Reading the interface between a minibinder and a tick enzyme

The binder covers a surface of peptide-methionine (S)-S-oxide reductase from hard ticks (Ixodidae) where strands, helices and loops meet, mixing hydrophobic side chains with charged groups and exposed backbone. The binder has 66 residues, and its long first helix makes most of the starting contacts.

Target sequence: MILVPRGAVRLRPGVVRTRVGYTGGTTKDPTYRNLGDHTETVQLDYDPTKTDYKTLLDMFWGFHDPTACHKRQYMSAIFYHDKEQKAAAEESLKQQQKKIGKPVATKIMAAGTFYDAEDYHQKYLLRRNAALCESLKKAGLKNFKESHVAARLNGYCCGGGSLANFEAEREKLGLTDVQAVLVRQCMRS

Starting binder sequence: METEEERYRRIRRQRLLLMALFFALYSYLSENGINPTIEELRIIFHPIVKEMVEKGIIDKDVLDEL

Folding the sequences together gives this model.
């Protein structure tokens, strides 16, 4: 339902293209209102020198509930393009099954024709995705250190520090205005 | 009038689009040698999604499933 990694052209980000669409069925030219026997899914084109299939699969497991049983149109599925991807998907599923105490319902299927969803929201989100990546390049490494800072900010929210200490540390850590607002809201609750 | 199934499909479509955005964010961070957890990504991603909800780009119900 979610991820069809492919080799991609040499570009800056490891995931160079994302698309929502339909695959895995036998009917031609599916649409949003007439899916036929296809599954609605995401296709990622990626650069294997910058990221890899296993890493993208690990993220796939974290974005949805793979134990939910759904009809074919909404099911959890991994679509592979070759034997190496199939083996990696099977190993990833095996590892995920060990972590989850419920049966994992994900299907591993050979990739077929992928039909793009003709959706203006998809085009808008792709443009916003590029703008987001550019914004993160300017400040993103500082903002990622906020995962460690988020743990410290949870300490502030639980009474581990004062507002004055937060404001002094905020400049040192390079928090964005949005991130500072979130911390102040958290300290008030 | 939208049926419950039609609403589920619309919300699920929006979730797929956000997952695509999530993958792009992860790829950018990983390219720079940072390998965040899913929860770390959610902390970073949440304000972006909240803005999309405020602008009416996505339904707020999608936010509860991330």
């Amino acid at each position: 339902m979610i991820l069809v990694p492919r080799g991609a052209v040499r570009l800056r980000p490891g995931v160079v293209r994302t698309r929502v669409g339909y695959t895995g069925g036998t009917t031609k030219d599916p649409t949003y209102r007439n899916l036929g026997d296809h599954t609605e899914t995401v296709q990622l084109d990626y650069d294997p020198t910058k990221t890899d299939y296993k890493t993208l699969l690990d993220m796939f497991w974290g974005f949805h509930d793979p134990t939910a049983c759904h009809k074919r149109q909404y099911m959890s599925a991994i679509f592979y393009h070759d034997k190496e991807q199939k083996a990696a998907a099977e190993e990833s599923l095996k590892q995920q099954q060990k972590k989850i105490g419920k049966p994992v319902a994900t299907k591993i299927m050979a990739a077929g024709t992928f039909y793009d969803a003709e959706d203006y929201h998809q085009k808008y989100l792709l443009r916003r995705n590029a703008a987001l990546c550019e914004s993160l390049k300017k400040a993103g490494l500082k903002n990622f250190k906020e995962s460690h800072v988020a743990a410290r900010l949870n300490g502030y929210c639980c009474g581990g520090g004062s507002l004055a200490n937060f404001e002094a540390e905020r400049e040192k850590l390079g928090l964005t205005d949005v991130q500072a607002v979130l911390v102040r809201q958290c300290m008030r609750s | 009038m939208e049926t419950e199934e039609e609403r589920y499909r619309r919300i699920r479509r929006q979730r797929l689009l956000l997952m695509a955005l999530f993958f792009a964010l992860y790829s950018y961070l990983s390219e720079n040698g940072i390998n965040p957890t899913i929860e770390e990504l959610r902390i970073i991603f949440h304000p972006i999604v909240k803005e999309m909800v405020e602008k009416g780009i996505i339904d707020k119900d999608v936010l509860d499933e991330l």

None of these binders has been made or tested, and all structures and binding effects are predictions. Each trial applies one or more mutations to the working design, meaning the best binder so far, and is compared with it.

Q: What does R9L do in the binder's first helix?

A: The variant is predicted to bind worse. Binder R9 hydrogen-bonds to the backbone of target Y32 and lies against Y32, L35 and Y74. A leucine side chain cannot form that bond, which may explain the loss, but the variant has no reliable pose to inspect. The starting design stays.

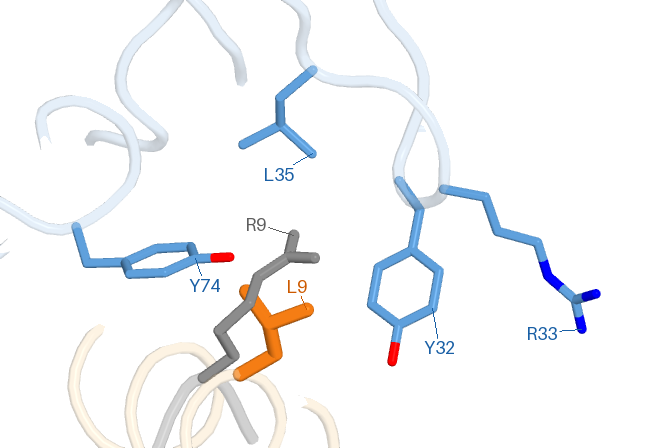
R9L near target Y32, R33, L35 and Y74, with the old side chain gray, the new one orange and target residues blue. The close-ups each come from a single predicted structure, whose polar contacts are dashed; some don't hold up in repeat predictions, and the text doesn't count them.

Q: How does L16V, midway along that helix, affect binding?

A: Predicted affinity rises, and L16V enters the working design. Valine touches the same target strand residues as leucine: V20, E40 and T41. Nearby, binder M19 gains contact with target V42, while binder A20 loses target T18. The shorter side chain may seat the helix more comfortably, though its own contacts do not explain the gain.

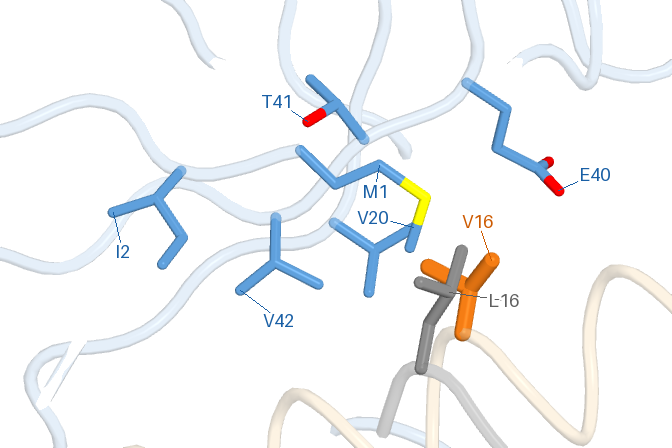
L16V beside target V20, E40, T41 and V42.

Q: What follows from M52K in the second helix?

A: Computed binding is about the same, and the mutation is not kept. Methionine only grazes target L125, and lysine only brushes target R128 and N129. This position seems too peripheral for the exchange to matter much.

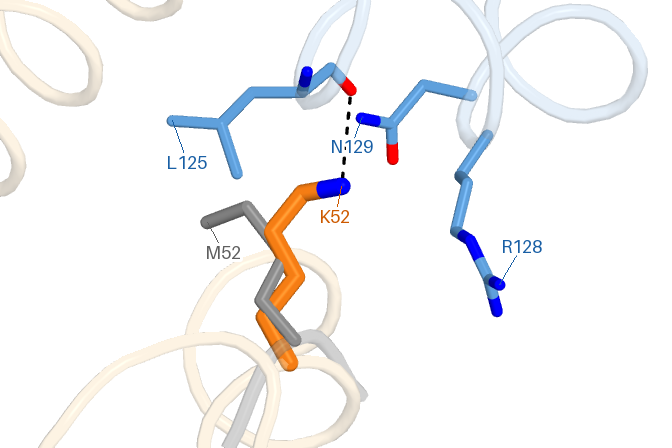
M52K with target L125, R128 and N129.

Q: What happens with R9K, which preserves the positive charge?

A: Predicted binding is much weaker. Lysine retains contact with target Y74 but loses the bond to the Y32 backbone, the packing against Y32 and L35, and the salt bridge that arginine makes to target E40 in this working design. The binder also shifts. Charge alone appears insufficient without arginine's reach and branched hydrogen-bonding tip.

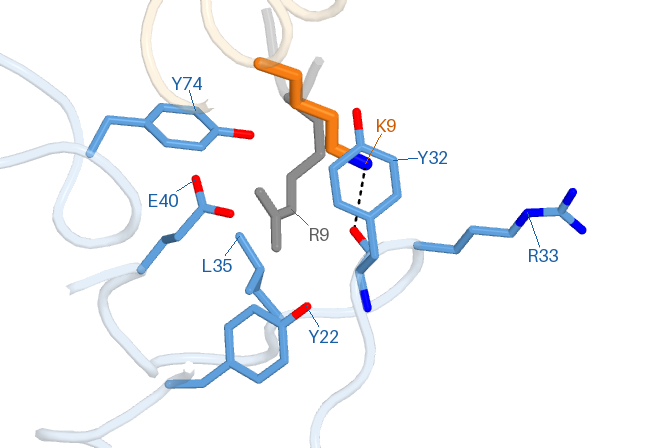
R9K among target Y32, L35, E40 and Y74.

Q: How does R9L fare now that the binder carries V16?

A: It is predicted to be severely damaging. Again no dependable pose emerges. Leucine has no polar group to offer target E40 or the Y32 backbone, so losing those links is a plausible cause. Binder R9 stays.

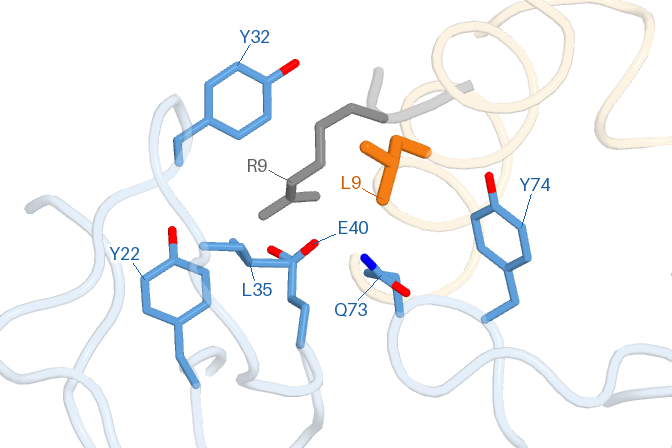
R9L alongside target Y22, Y32, L35, E40 and Y74.

Q: What is the combined effect of R9Q+R13W+A24S, all in the first helix?

A: The set is predicted to be tolerated, with no clear gain, and is not adopted. Binder Q9 preserves the bond to the target Y32 backbone and hydrogen-bonds to E40. Binder W13 gives up arginine's salt bridges to target E40 and D119 but packs broadly, adding A117 and a hydrogen bond to H121. Binder S24 bonds to target N129, which alanine hardly reaches.

Glutamine may supply the polar links that lysine and leucine miss. However, binder R12 also gains a salt bridge to target E40, and gains could be masking losses.

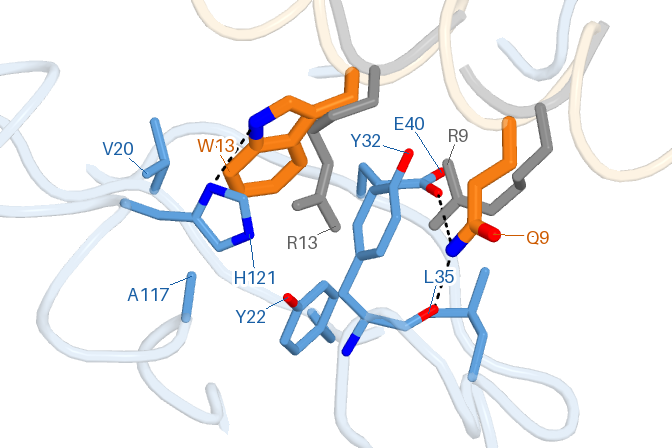
R13W and R9Q with target Y22, Y32, E40, A117 and H121.

Q: Where does A24G+Y28F+P36E lead?

A: Computed binding goes down sharply. In the first helix, G24 loses alanine's faint touch on target N129, and the ring at binder position 28 moves from target C133 to V181 and R184 as the pose changes. Binder loop position 36 has no lasting contact either way. Glycine may loosen the helix, and removing proline may relax the loop, but no single mutation can be blamed.

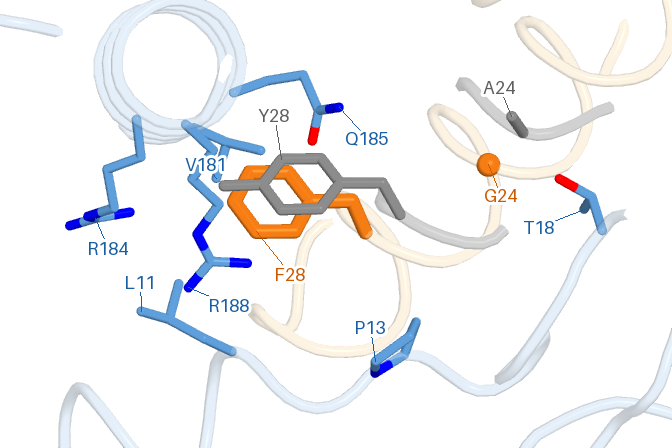
Y28F and A24G with target residues including T18, V181 and R184.

Q: How does the first helix respond to L17K?

A: The variant is predicted to bind far worse. Leucine rests against target Q122 and L125, whereas lysine meets H121 in an altered pose, and binder Y26 loses target T55. A charge is probably costly where a nonpolar side chain covers the target's leucine. Binder L17 remains.

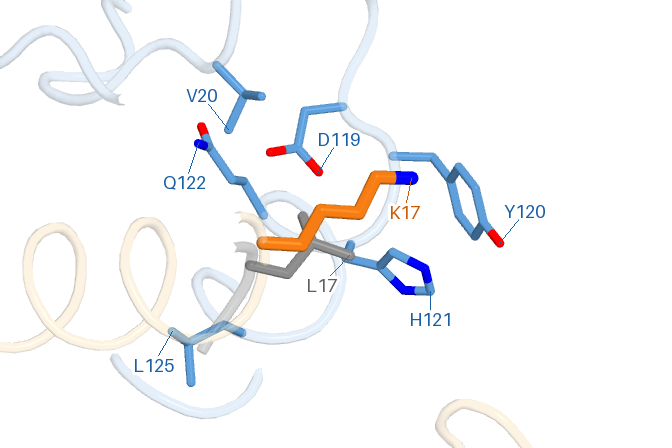
L17K near target H121, Q122 and L125.

Q: What does R13Y do by itself?

A: Predicted affinity hardly moves, so the working design keeps R13. Arginine forms salt bridges with target E40 and D119 and a hydrogen bond with Y22. Tyrosine instead lies against target Y32 and H121 and hydrogen-bonds to H121. As with tryptophan earlier, aromatic contacts may compensate for the missing charge.

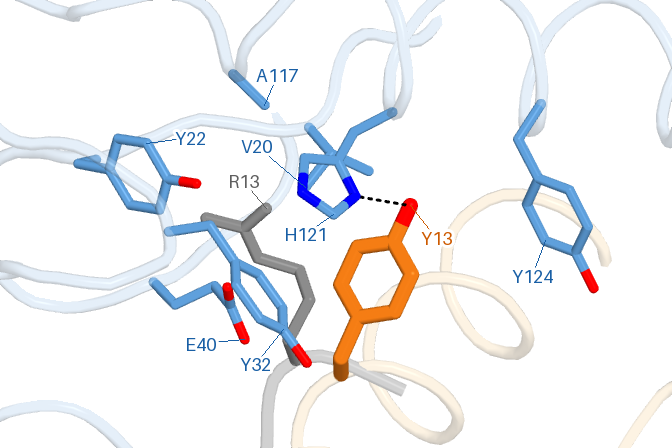
R13Y among target Y22, Y32, E40 and H121.

Q: What comes of A20K in the first helix?

A: Predicted affinity falls steeply. Binder A20 sits against V42 on a target strand, and the lysine variant cannot be placed with confidence. A space suited to a methyl group probably cannot accommodate a long, charged side chain, and alanine is retained.

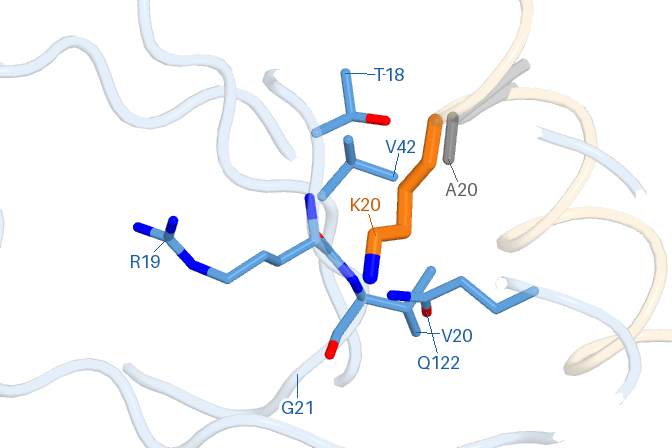
A20K, laid onto the earlier design's pose, with target T18, V20, V42 and Q122.

Q: Does R12I, earlier in the same helix, change binding?

A: Yes, predicted binding is weaker. Isoleucine still touches target Y74 but cannot reproduce arginine's hydrogen bond to its backbone. The binder moves, and its R13 loses target V20. Packing alone seems an incomplete substitute here, and the mutation is dropped.

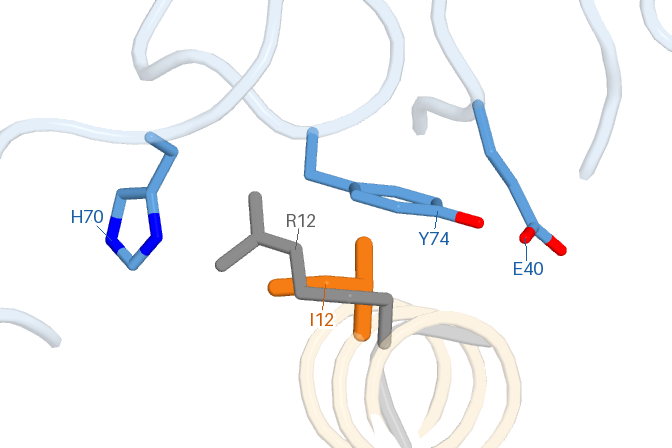
R12I beside target E40, H70 and Y74.

Q: What is the effect of S27D, toward the end of the first helix?

A: It is predicted to be strongly damaging. Serine has no persistent contact in this working design, while aspartate touches target G14 and V16 and bonds to the V15 and V16 backbone. Yet the pose shifts, separating binder R13 from target V20 and Y22, and binder L17 from target L125. The new local contacts may come at the expense of the fit farther along the helix.

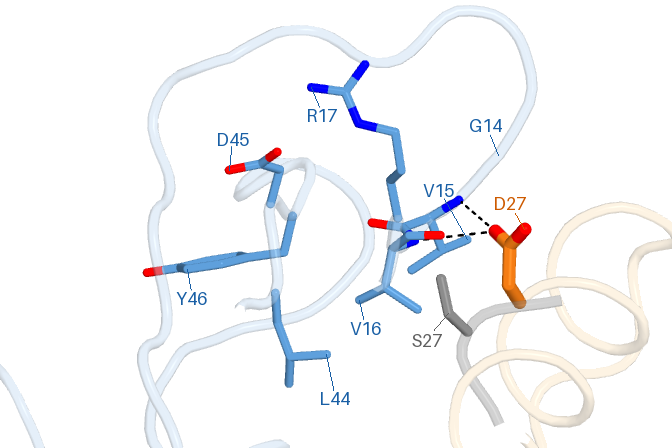
S27D next to target G14, V15 and V16.

Q: How does F22W+I43V+D61E compare with the working design?

A: Computed binding goes up substantially, and all three mutations are carried forward. In the first helix, W22 keeps phenylalanine's contacts with target M59 and F63, adds G62, and hydrogen-bonds to the M59 backbone, as its ring NH allows. Binder loop residue E61 makes a backbone hydrogen bond to target Y74, where D61 had no stable contact. Position 43 in the binder's second helix makes no regular contact before or after.

The pose adjusts, bringing binder E5 to target R72 and moving binder Y8 from target Y74 to R72 and Q73. The tryptophan and glutamate are plausible contributors, but this trial cannot divide the credit.

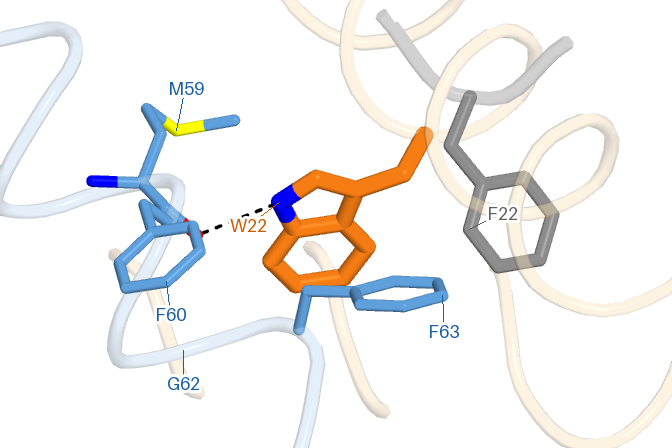
F22W with target M59, F60, G62 and F63.

Q: What does E65A do in the binder's tail?

A: The variant is predicted to bind better and becomes the working design. Alanine preserves the backbone-to-backbone hydrogen bond with target D65 and the contacts with A68 and Y74. As the binder resettles, its Y26 bonds to target T51 and its S27 to the target V16 backbone. Removing a negative charge near target D65 may ease repulsion, although the unchanged local contacts do not establish this.

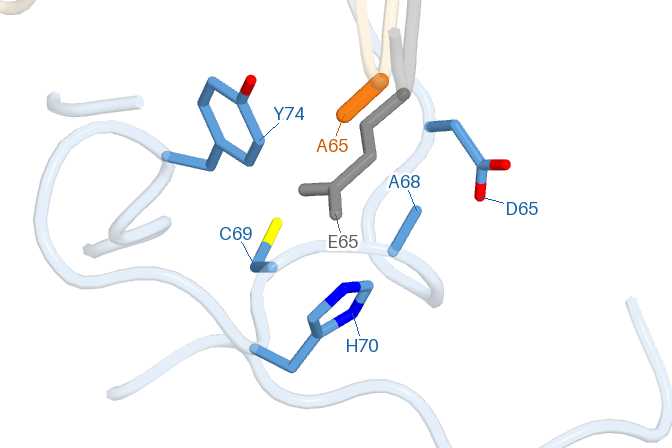
E65A near target D65, A68 and Y74.

Q: What results from R13Y+P36L+L66Q?

A: Predicted affinity falls a long way. Binder Y13 trades arginine's links to target Y22 and E40 for a hydrogen bond to H121. In the tail, Q66 keeps target F63 but loses leucine's contact with H64, while binder position 36 still lacks a steady partner. The pose changes, and binder E5 and Y8 lose target R72. R13Y alone was neutral earlier, so the cause could be its companions or a greater need for arginine in the current pose. The set is discarded.

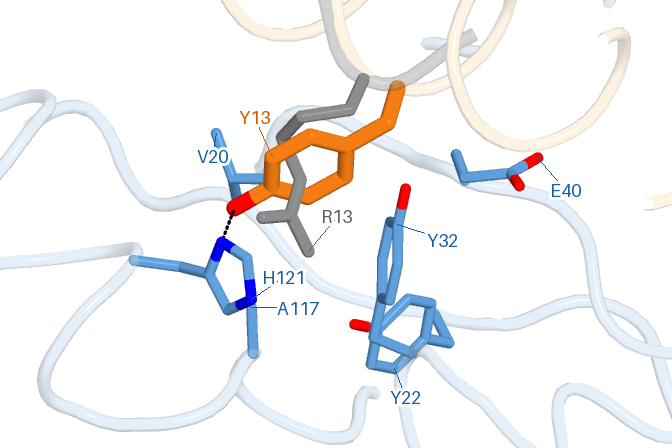
R13Y with target V20, Y22, Y32, E40 and H121.

Q: How does E31M, at the end of the first helix, turn out?

A: Predicted binding is essentially unchanged, and E31 stays. Glutamate touches target G14, and methionine touches neighbouring P13. Binder R9 and R12 rearrange their contacts in a shifted pose, with no net benefit. This edge of the interface seems to accept either side chain.

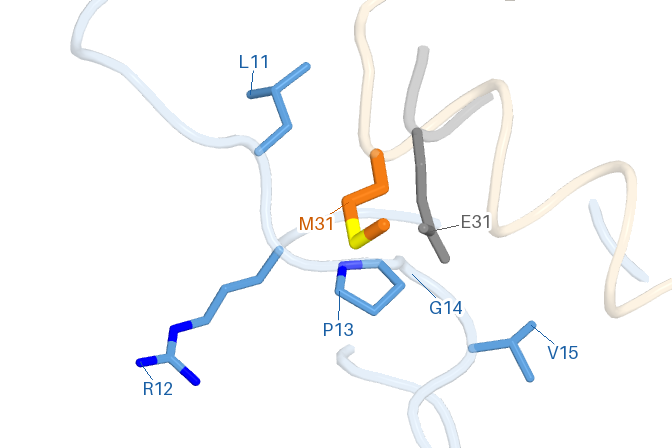
E31M beside target P13, G14 and V15.

Q: What happens with F45S in the second helix?

A: Computed binding goes down markedly, and the mutation is rejected. Phenylalanine leans on target F63, whereas serine makes no sustained contact. The binder shifts, and its distant E5 and Y8 lose target R72. The large ring probably both covers a hydrophobic patch and helps hold the binder in position.

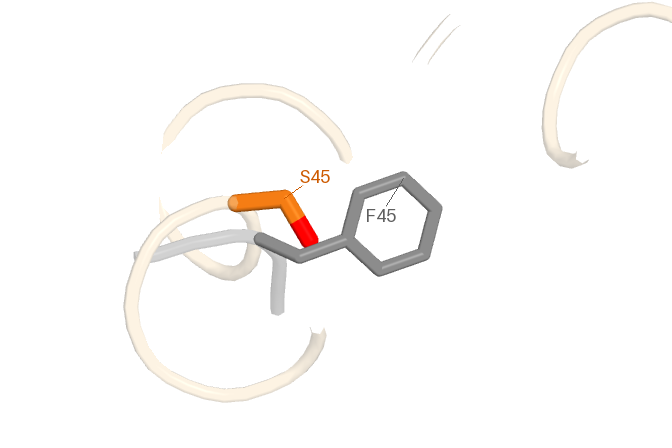
F45S, with the old binder laid onto the new pose and no target residue near enough to draw.

The best design overall carries L16V+F22W+I43V+D61E+E65A. It is predicted to bind far better than the start, and its interface is modelled with confidence.

Final binder sequence: METEEERYRRIRRQRVLLMALWFALYSYLSENGINPTIEELRVIFHPIVKEMVEKGIIDKEVLDAL

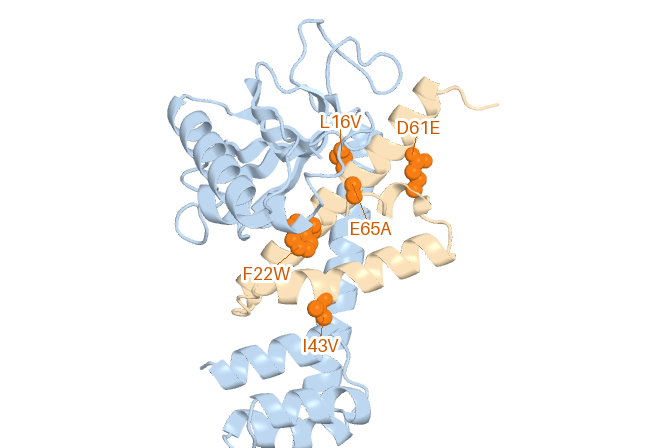
The whole final complex, with the target pale blue, the binder pale orange and side chains that differ from the start as orange spheres.

The predictions favor a long helix with polar anchors at one end and a closely fitted nonpolar middle. Binder positions 9 and 12 want side chains that hydrogen-bond around target Y32, E40 and the Y74 loop. Arginine serves at each, while glutamine at 9 is tolerated in a combination. Binder position 13 accepts arginine or, in an earlier pose, a hydrogen-bonding aromatic. Over the target's strands and L125, the favored binder residues are compact V16, nonpolar L17 and small A20.

Around target M59 and F63, the predictions favor large hydrophobic groups, including binder F45 and W22, though the evidence for tryptophan comes from a combination. In the tail, alanine is preferred to glutamate at binder position 65. Changes to avoid in the binder are leucine or lysine at 9, isoleucine at 12, lysine at 17 or 20, aspartate at 27 and serine at 45.